Biochemist: The target is glutathione transferase: MTNQAVHIVGMQFSTFVRSVQLCCEEKGIPYTVGAEVIGQSIKPGSSERFTLHPFGKIPVLVHEGRHLIETPSICRYLDAAFAGPALQPEEPWLRAQVDQWTAMLALYVDQAIVRSYLLEFVFPKGRDGTVRQELVDAATPELMRILALLEDQLAEGTYLVGDSFTIADAIAAPMLDYLSGLPAAENFFVELPRLVAYVGRLRKRPSAAKVLVAPTFG

The starting binder is: MEKFYAKGMEFILEVVGDELFVTAINLKTGKTKTKVFDKALADSEDYPEYVFWDFSEDEVFVNED

A model of the two together, with the target as the first chain:
Amino acid sequence: MTNQAVHIVGMQFSTFVRSVQLCCEEKGIPYTVGAEVIGQSIKPGSSERFTLHPFGKIPVLVHEGRHLIETPSICRYLDAAFAGPALQPEEPWLRAQVDQWTAMLALYVDQAIVRSYLLEFVFPKGRDGTVRQELVDAATPELMRILALLEDQLAEGTYLVGDSFTIADAIAAPMLDYLSGLPAAENFFVELPRLVAYVGRLRKRPSAAKVLVAPTFG
Amino acid sequence: MEKFYAKGMEFILEVVGDELFVTAINLKTGKTKTKVFDKALADSEDYPEYVFWDFSEDEVFVNED
Repeated sequence: MTNQAVHIVGMQFSTFVRSVQLCCEEKGIPYTVGAEVIGQSIKPGSSERFTLHPFGKIPVLVHEGRHLIETPSICRYLDAAFAGPALQPEEPWLRAQVDQWTAMLALYVDQAIVRSYLLEFVFPKGRDGTVRQELVDAATPELMRILALLEDQLAEGTYLVGDSFTIADAIAAPMLDYLSGLPAAENFFVELPRLVAYVGRLRKRPSAAKVLVAPTFG
Repeated sequence: MEKFYAKGMEFILEVVGDELFVTAINLKTGKTKTKVFDKALADSEDYPEYVFWDFSEDEVFVNED
């Protein structure tokens, strides 16, 4: 028997790693997270990380001796290959809307929420560990536009696509959870009641209780 | 020379030849450690996450007396 365990190469505080964890938890899939792959460490900065990902990025799913990259693709594989609650609708138009949202979330929403905004607070590059406020201020208009886009979409249903949790929600949840917990971003949510309620609904899911926890560093 | 901070640590980056030298300083204990990474990491927008992940497992990160 080859390796049947699902392994997620990555660090537990990463938003996209958490998205894959949410998909596993929603479906009841046992999994592990870490740097090791079959006795070989894929540590940051090592050339070995490129053998699993042509761009050296995480997450990488390892299952049955095979590996798969790109968070939306990983989540689609897990949904198709494992039993448990479906994370994608069967109706073709709704499924296409989930695909559309996963693409926008992984590219444009991630850029606005995580890359241009959250990371300035997580890894400050200012003098003596200060946040680069000029970059935060410059990133805020696009962040607010993206949040308004999500707010408007949530007028259509209780989740991003319809009334069921899908892969789109699994990708949105970690970045929105981090953002809504950031004091600097608190006032952005005052005018976004559907988004606030949505984050609350996400956090109440048993999967989120396990995955969307405060990160622990030594 | 570039720097960033995370979780009570200062990280200082310097590219020398084909290598990236990163010095981590624990601001609470004064412990310091330098590690060598592939130069390509410095060109990745993800480098702070990866550098931090590596050092977060190192004894330099531990805040013991």

All structures and binding effects here are computed predictions, not experimental measurements.

What does Y47W do to the binder's affinity for the target?

Structural biologist: It sharply reduces predicted affinity. The binder's Tyr47, in helix 2, hydrogen-bonds to target Lys125. Tryptophan is bulkier and lacks the hydroxyl, and either difference may explain why no reliable complex emerges. The starting design remains the baseline, our best so far.

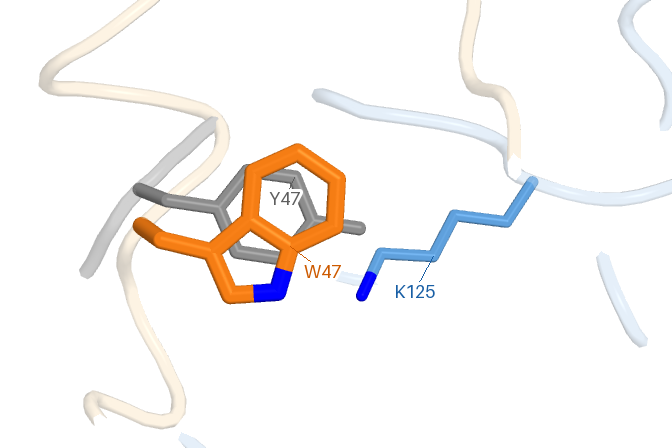
Y47W beside target Lys125, with the old side chain gray, the new one orange and target residues blue. Throughout, dashed lines are the polar contacts of just the one model drawn; the text counts only contacts that most of the models share.

Biochemist: Rate E57A: helps, hurts, or neutral?

Structural biologist: It hurts predicted binding. The binder's Glu57, in helix 2, only grazes target Lys43, and alanine makes no lasting contact. Binder Phe61 also leaves target Phe217, so the cost may be indirect.

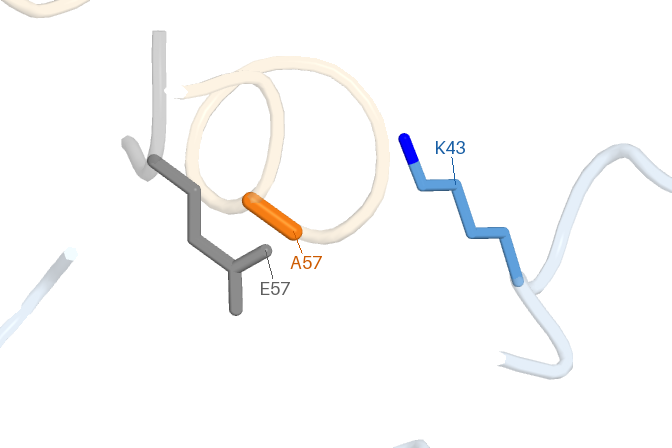
E57A with target Lys43.

Biochemist: Does D38N strengthen binding?

Structural biologist: No, modelled binding gets much weaker, with no dependable placement. The binder's Asp38, in strand 4, hydrogen-bonds to target Gly45, backbone to backbone. Asparagine could do that too, so perhaps the lost negative charge matters.

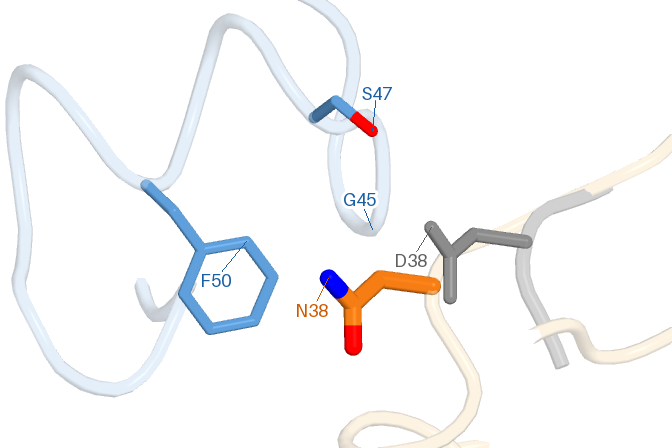
D38N with target Gly45, Ser47 and Phe50.

Biochemist: Assume L41R is introduced. Is binding predicted to drop?

Structural biologist: Yes, steeply. The binder's Leu41, in helix 1, just brushes target Gly45 and Arg49. Arginine would bring like charges together there, which may be why the mutant finds no convincing fit.

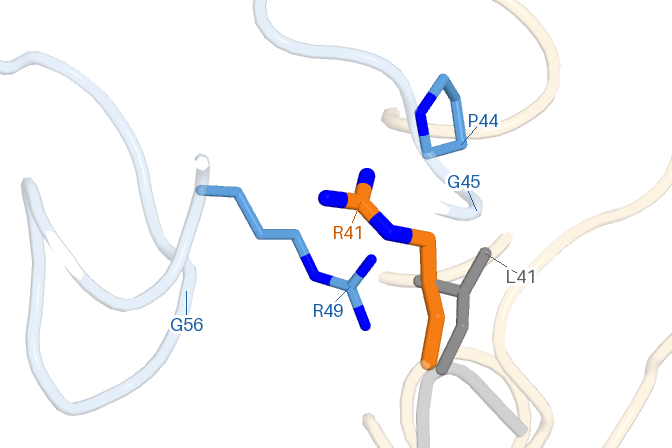
L41R with target Pro44, Gly45, Arg49 and Gly56.

Biochemist: Tell me whether P48I binds better or worse than the baseline.

Structural biologist: Far worse, by prediction. The binder's Pro48, in helix 2, rests against target Phe123. Isoleucine is also nonpolar, yet the binding mode becomes uncertain, suggesting that proline's shape or rigidity counts.

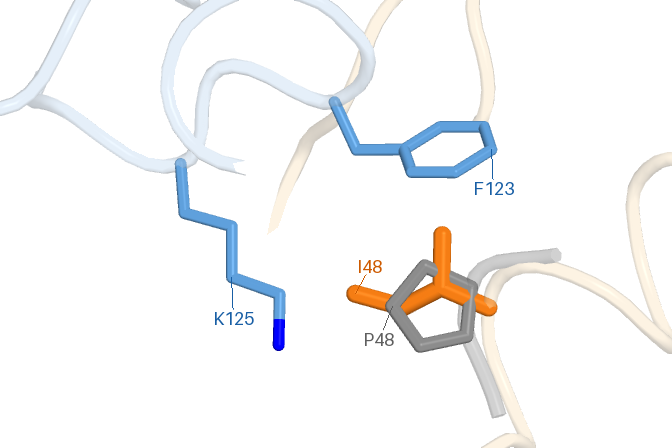
P48I with target Phe123 and Lys125.

Biochemist: What does L41S do to affinity?

Structural biologist: It greatly lowers predicted affinity, again leaving no trustworthy complex. Serine is small and uncharged, so repulsion cannot explain both failures at binder Leu41. Since leucine hardly reaches the target, it may instead support the binder's own fold.

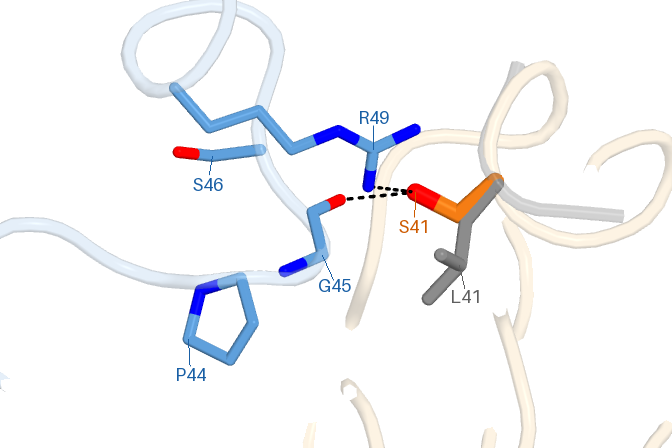
L41S with target Pro44, Gly45, Ser46 and Arg49.

Biochemist: How does D38E rate?

Structural biologist: It helps predicted binding and becomes the baseline. Binder residue 38 trades its backbone bond with target Gly45 for packing against Ser47. Binder Glu45 gains a hydrogen bond to target Gln111, and binder Tyr50 shifts from target Met11 to Lys57. Unlike asparagine, glutamate keeps the charge, and its extra reach may let the interface settle differently.

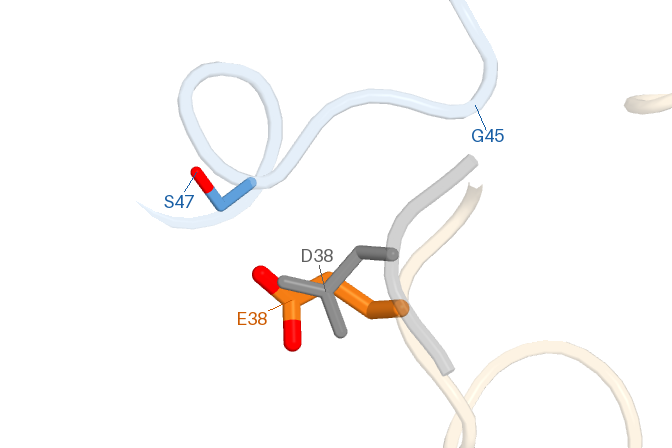
D38E with target Gly45 and Ser47.

Biochemist: Does E57N tighten binding?

Structural biologist: No, computed binding is much weaker. Binder Glu57 has no persistent target contact in this baseline, and asparagine merely skims target Gly218. Binder Glu38 and Leu41 gain contacts, but Glu45, Tyr50 and Phe61 lose theirs with target Gln111, Lys57 and Phe217, respectively. As with alanine, the damage looks indirect.

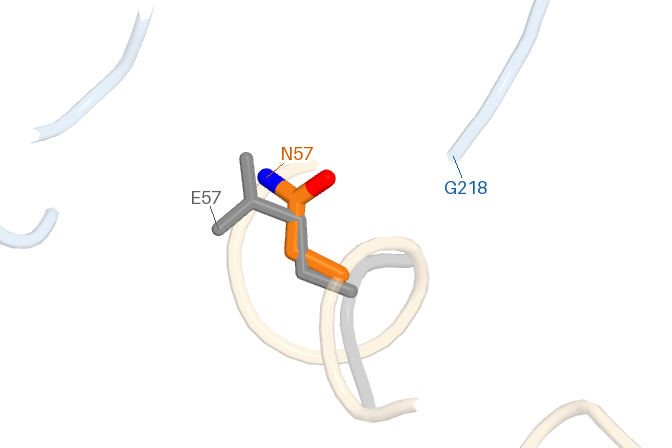
E57N with target Gly218.

Biochemist: Suppose we have A6P. Is binding expected to fall?

Structural biologist: Yes, a long way. The binder's Ala6, in strand 1, lies against target Phe123, while the mutant has no credible docking. Proline restricts the backbone and could distort this strand, where neighbouring Tyr5 bonds to the backbone of target Pro124.

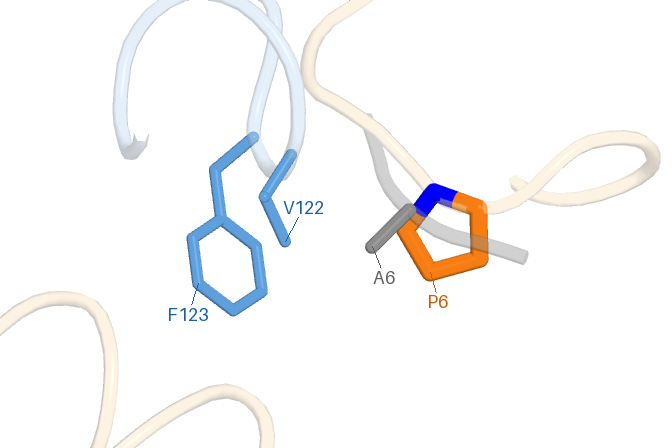
A6P laid onto the earlier design's pose, with target Val122 and Phe123.

Biochemist: Is Y50F better or worse than the baseline?

Structural biologist: Worse, in the prediction. The binder's Tyr50, in helix 2, packs against target Lys57 and Ile58 and hydrogen-bonds to the Ile58 backbone. Phenylalanine keeps that packing and adds target Pro44 and Arg49, but loses the bond. Binder Glu45 also loses target Gln111. The hydroxyl seems worth more than the added packing.

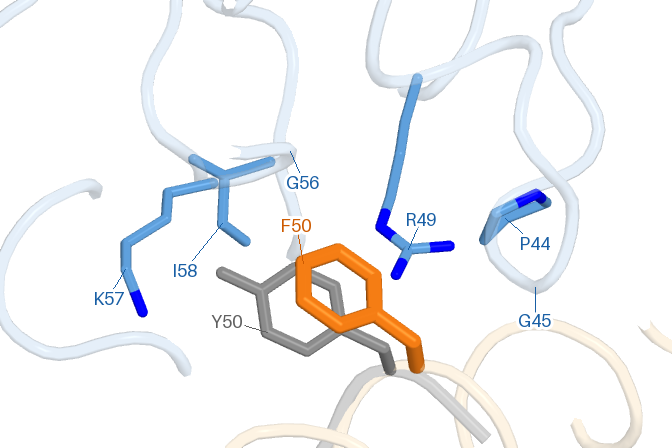
Y50F with target Pro44, Arg49, Lys57 and Ile58.

Biochemist: How does Y47D affect affinity?

Structural biologist: It cuts predicted affinity severely, and the binder's position becomes unreliable. Binder Tyr47 now both packs against and hydrogen-bonds to target Lys125. Aspartate offers a complementary charge, but is probably too short to replace the ring and hydroxyl.

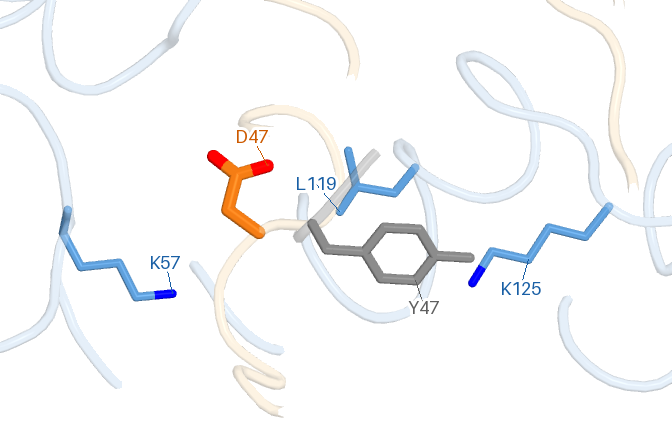
Y47D laid onto the earlier design's pose, with target Lys57, Leu119 and Lys125.

Biochemist: Rate Y47L for me.

Structural biologist: It badly hurts modelled binding. Leucine holds no stable target contact, and binder Glu2 loses its salt bridge to target Lys125 too. New packing elsewhere does not compensate. Taken with tryptophan and aspartate, this suggests the site needs tyrosine's combination of ring and hydroxyl.

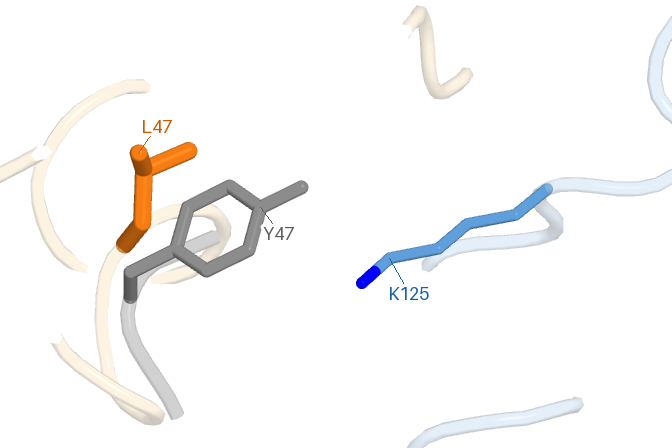
Y47L with target Lys125.

Biochemist: Does E45I strengthen binding?

Structural biologist: No, predicted binding weakens. The binder's loop residue Glu45 hydrogen-bonds to target Gln111 and forms a salt bridge with Arg115. Isoleucine only packs against Arg115, apparently a poor exchange for those polar bonds.

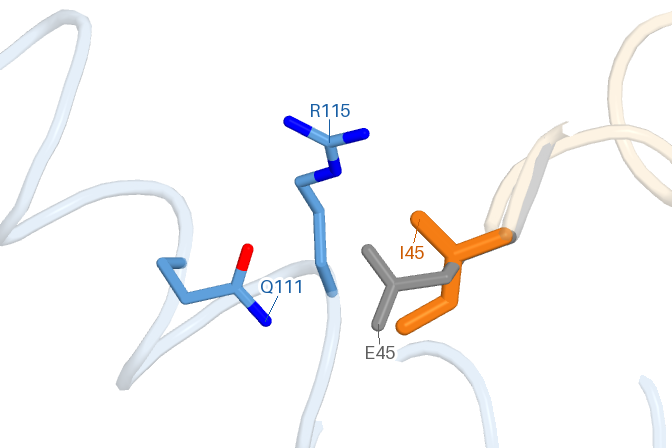
E45I with target Gln111 and Arg115.

Biochemist: With E49M, is binding predicted to drop?

Structural biologist: No, it is predicted to rise, and this mutant becomes the baseline. The binder's Glu49, in helix 2, sits against target Met11, Phe13 and Phe123 and hydrogen-bonds to Ser14. Methionine gives up that bond, but packs against all four and Ile58. A flexible, nonpolar chain probably suits this greasy patch better than a charge.

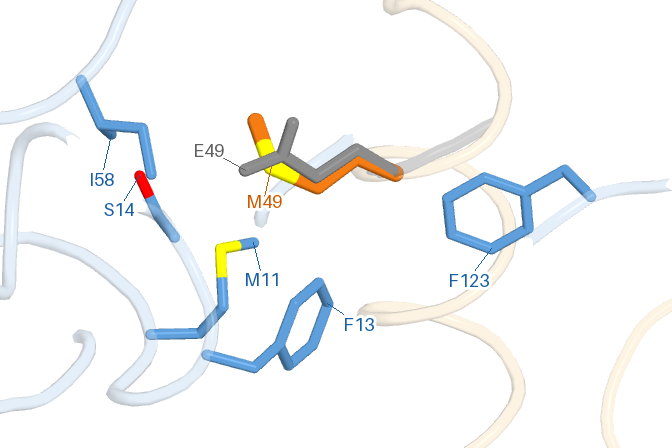
E49M with target Met11, Phe13, Ser14, Ile58 and Phe123.

Biochemist: Does K7Q leave binding better or worse?

Structural biologist: Neither; predicted binding is about equal, so the baseline stands. Lysine and glutamine at this binder loop position both lean on target Phe217, suggesting that the contact does not depend on charge.

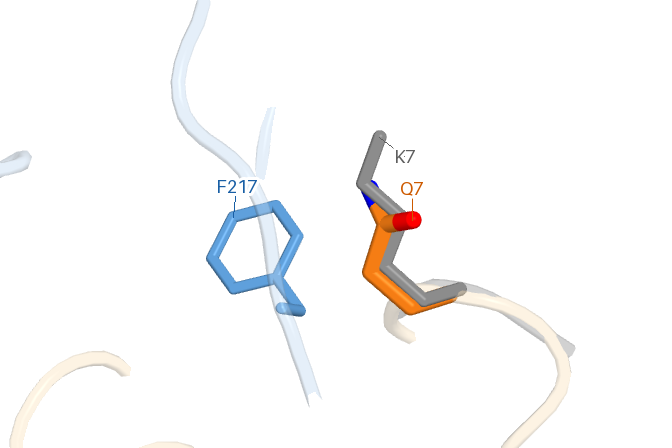
K7Q with target Phe217.

Biochemist: What does S44D do to affinity?

Structural biologist: It reduces predicted affinity. The binder's loop residue Ser44 hydrogen-bonds to target Lys57, whereas aspartate forms salt bridges with Lys57 and Arg49. However, binder Glu45 loses its bond to target Gln111, and binder Asp46 and Tyr47 lose packing on target Arg115 and Lys125. The new bridges may pull the loop out of place.

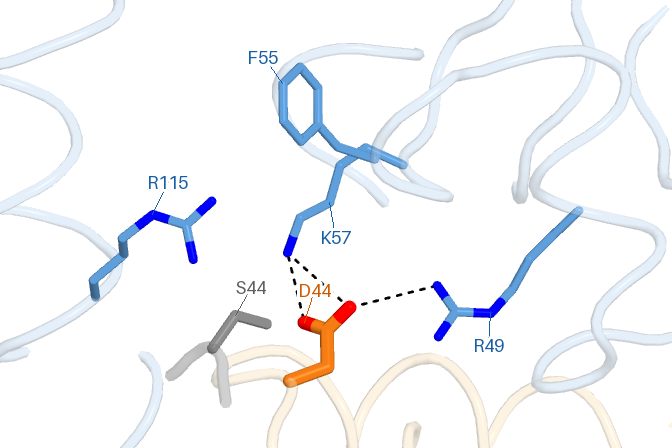
S44D with target Arg49, Lys57 and Arg115.

Biochemist: Does P48A help, hurt, or do neither?

Structural biologist: It hurts predicted binding greatly. Alanine still touches target Phe123, and binder Trp53 and Asp54 gain contacts, but binder Glu2 loses its bridge to target Lys125 and binder Asp46 its packing on target Arg115. With both larger and smaller replacements faring poorly, proline likely sets the local backbone shape.

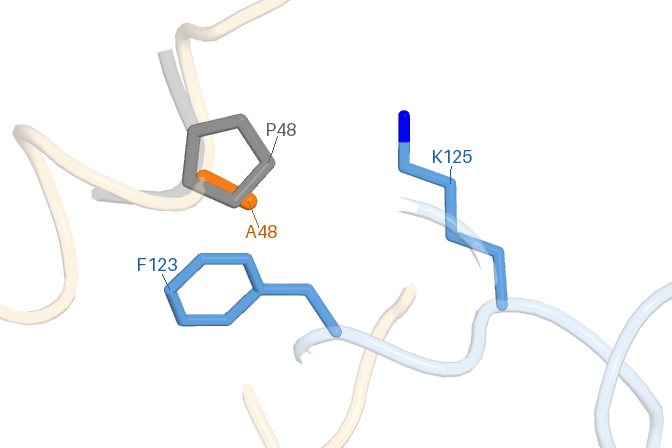
P48A with target Phe123 and Lys125.

Biochemist: Which design comes out best?

Structural biologist: D38E+E49M, which has a confidently modelled interface and is predicted to bind far better than the start. Its sequence is: MEKFYAKGMEFILEVVGDELFVTAINLKTGKTKTKVFEKALADSEDYPMYVFWDFSEDEVFVNED

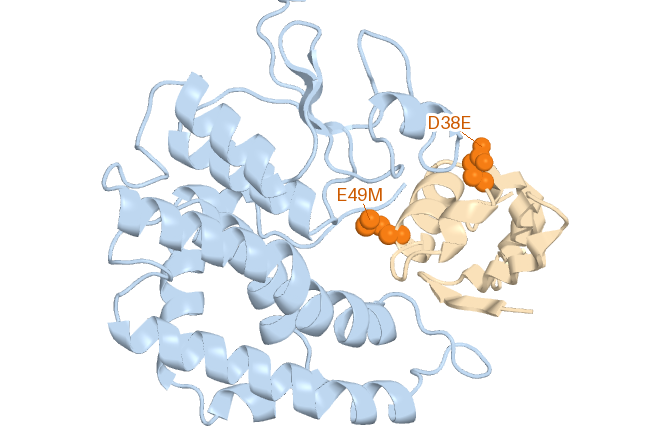
The final complex, with the target pale blue, the binder pale orange and the side chains changed by D38E+E49M as orange spheres.

Biochemist: What does this target want from a binder?

Structural biologist: The predictions favor nonpolar coverage of target Met11, Phe13, Ile58 and Phe123, centred on binder Met49. Binder Phe4, Ala6, Phe52 and Trp53 extend that surface, while Phe61 meets target Phe217. Of these, only positions 6 and 49 are tested directly.

Around that patch, they favor well-placed polar groups: binder Tyr47 and Glu2 for target Lys125, binder Tyr50 for the target Ile58 backbone, and binder Ser44, Glu45 and Asp46 for target Lys57, Gln111 and Arg115. Binder position 38 does best with glutamate, and position 7 accepts lysine or glutamine.

They also favor keeping binder Pro48, Leu41 and Glu57, although the last two have little direct contact. They disfavor proline at binder position 6, replacing either interface tyrosine at 47 or 50, and adding salt bridges at the expense of neighbouring contacts.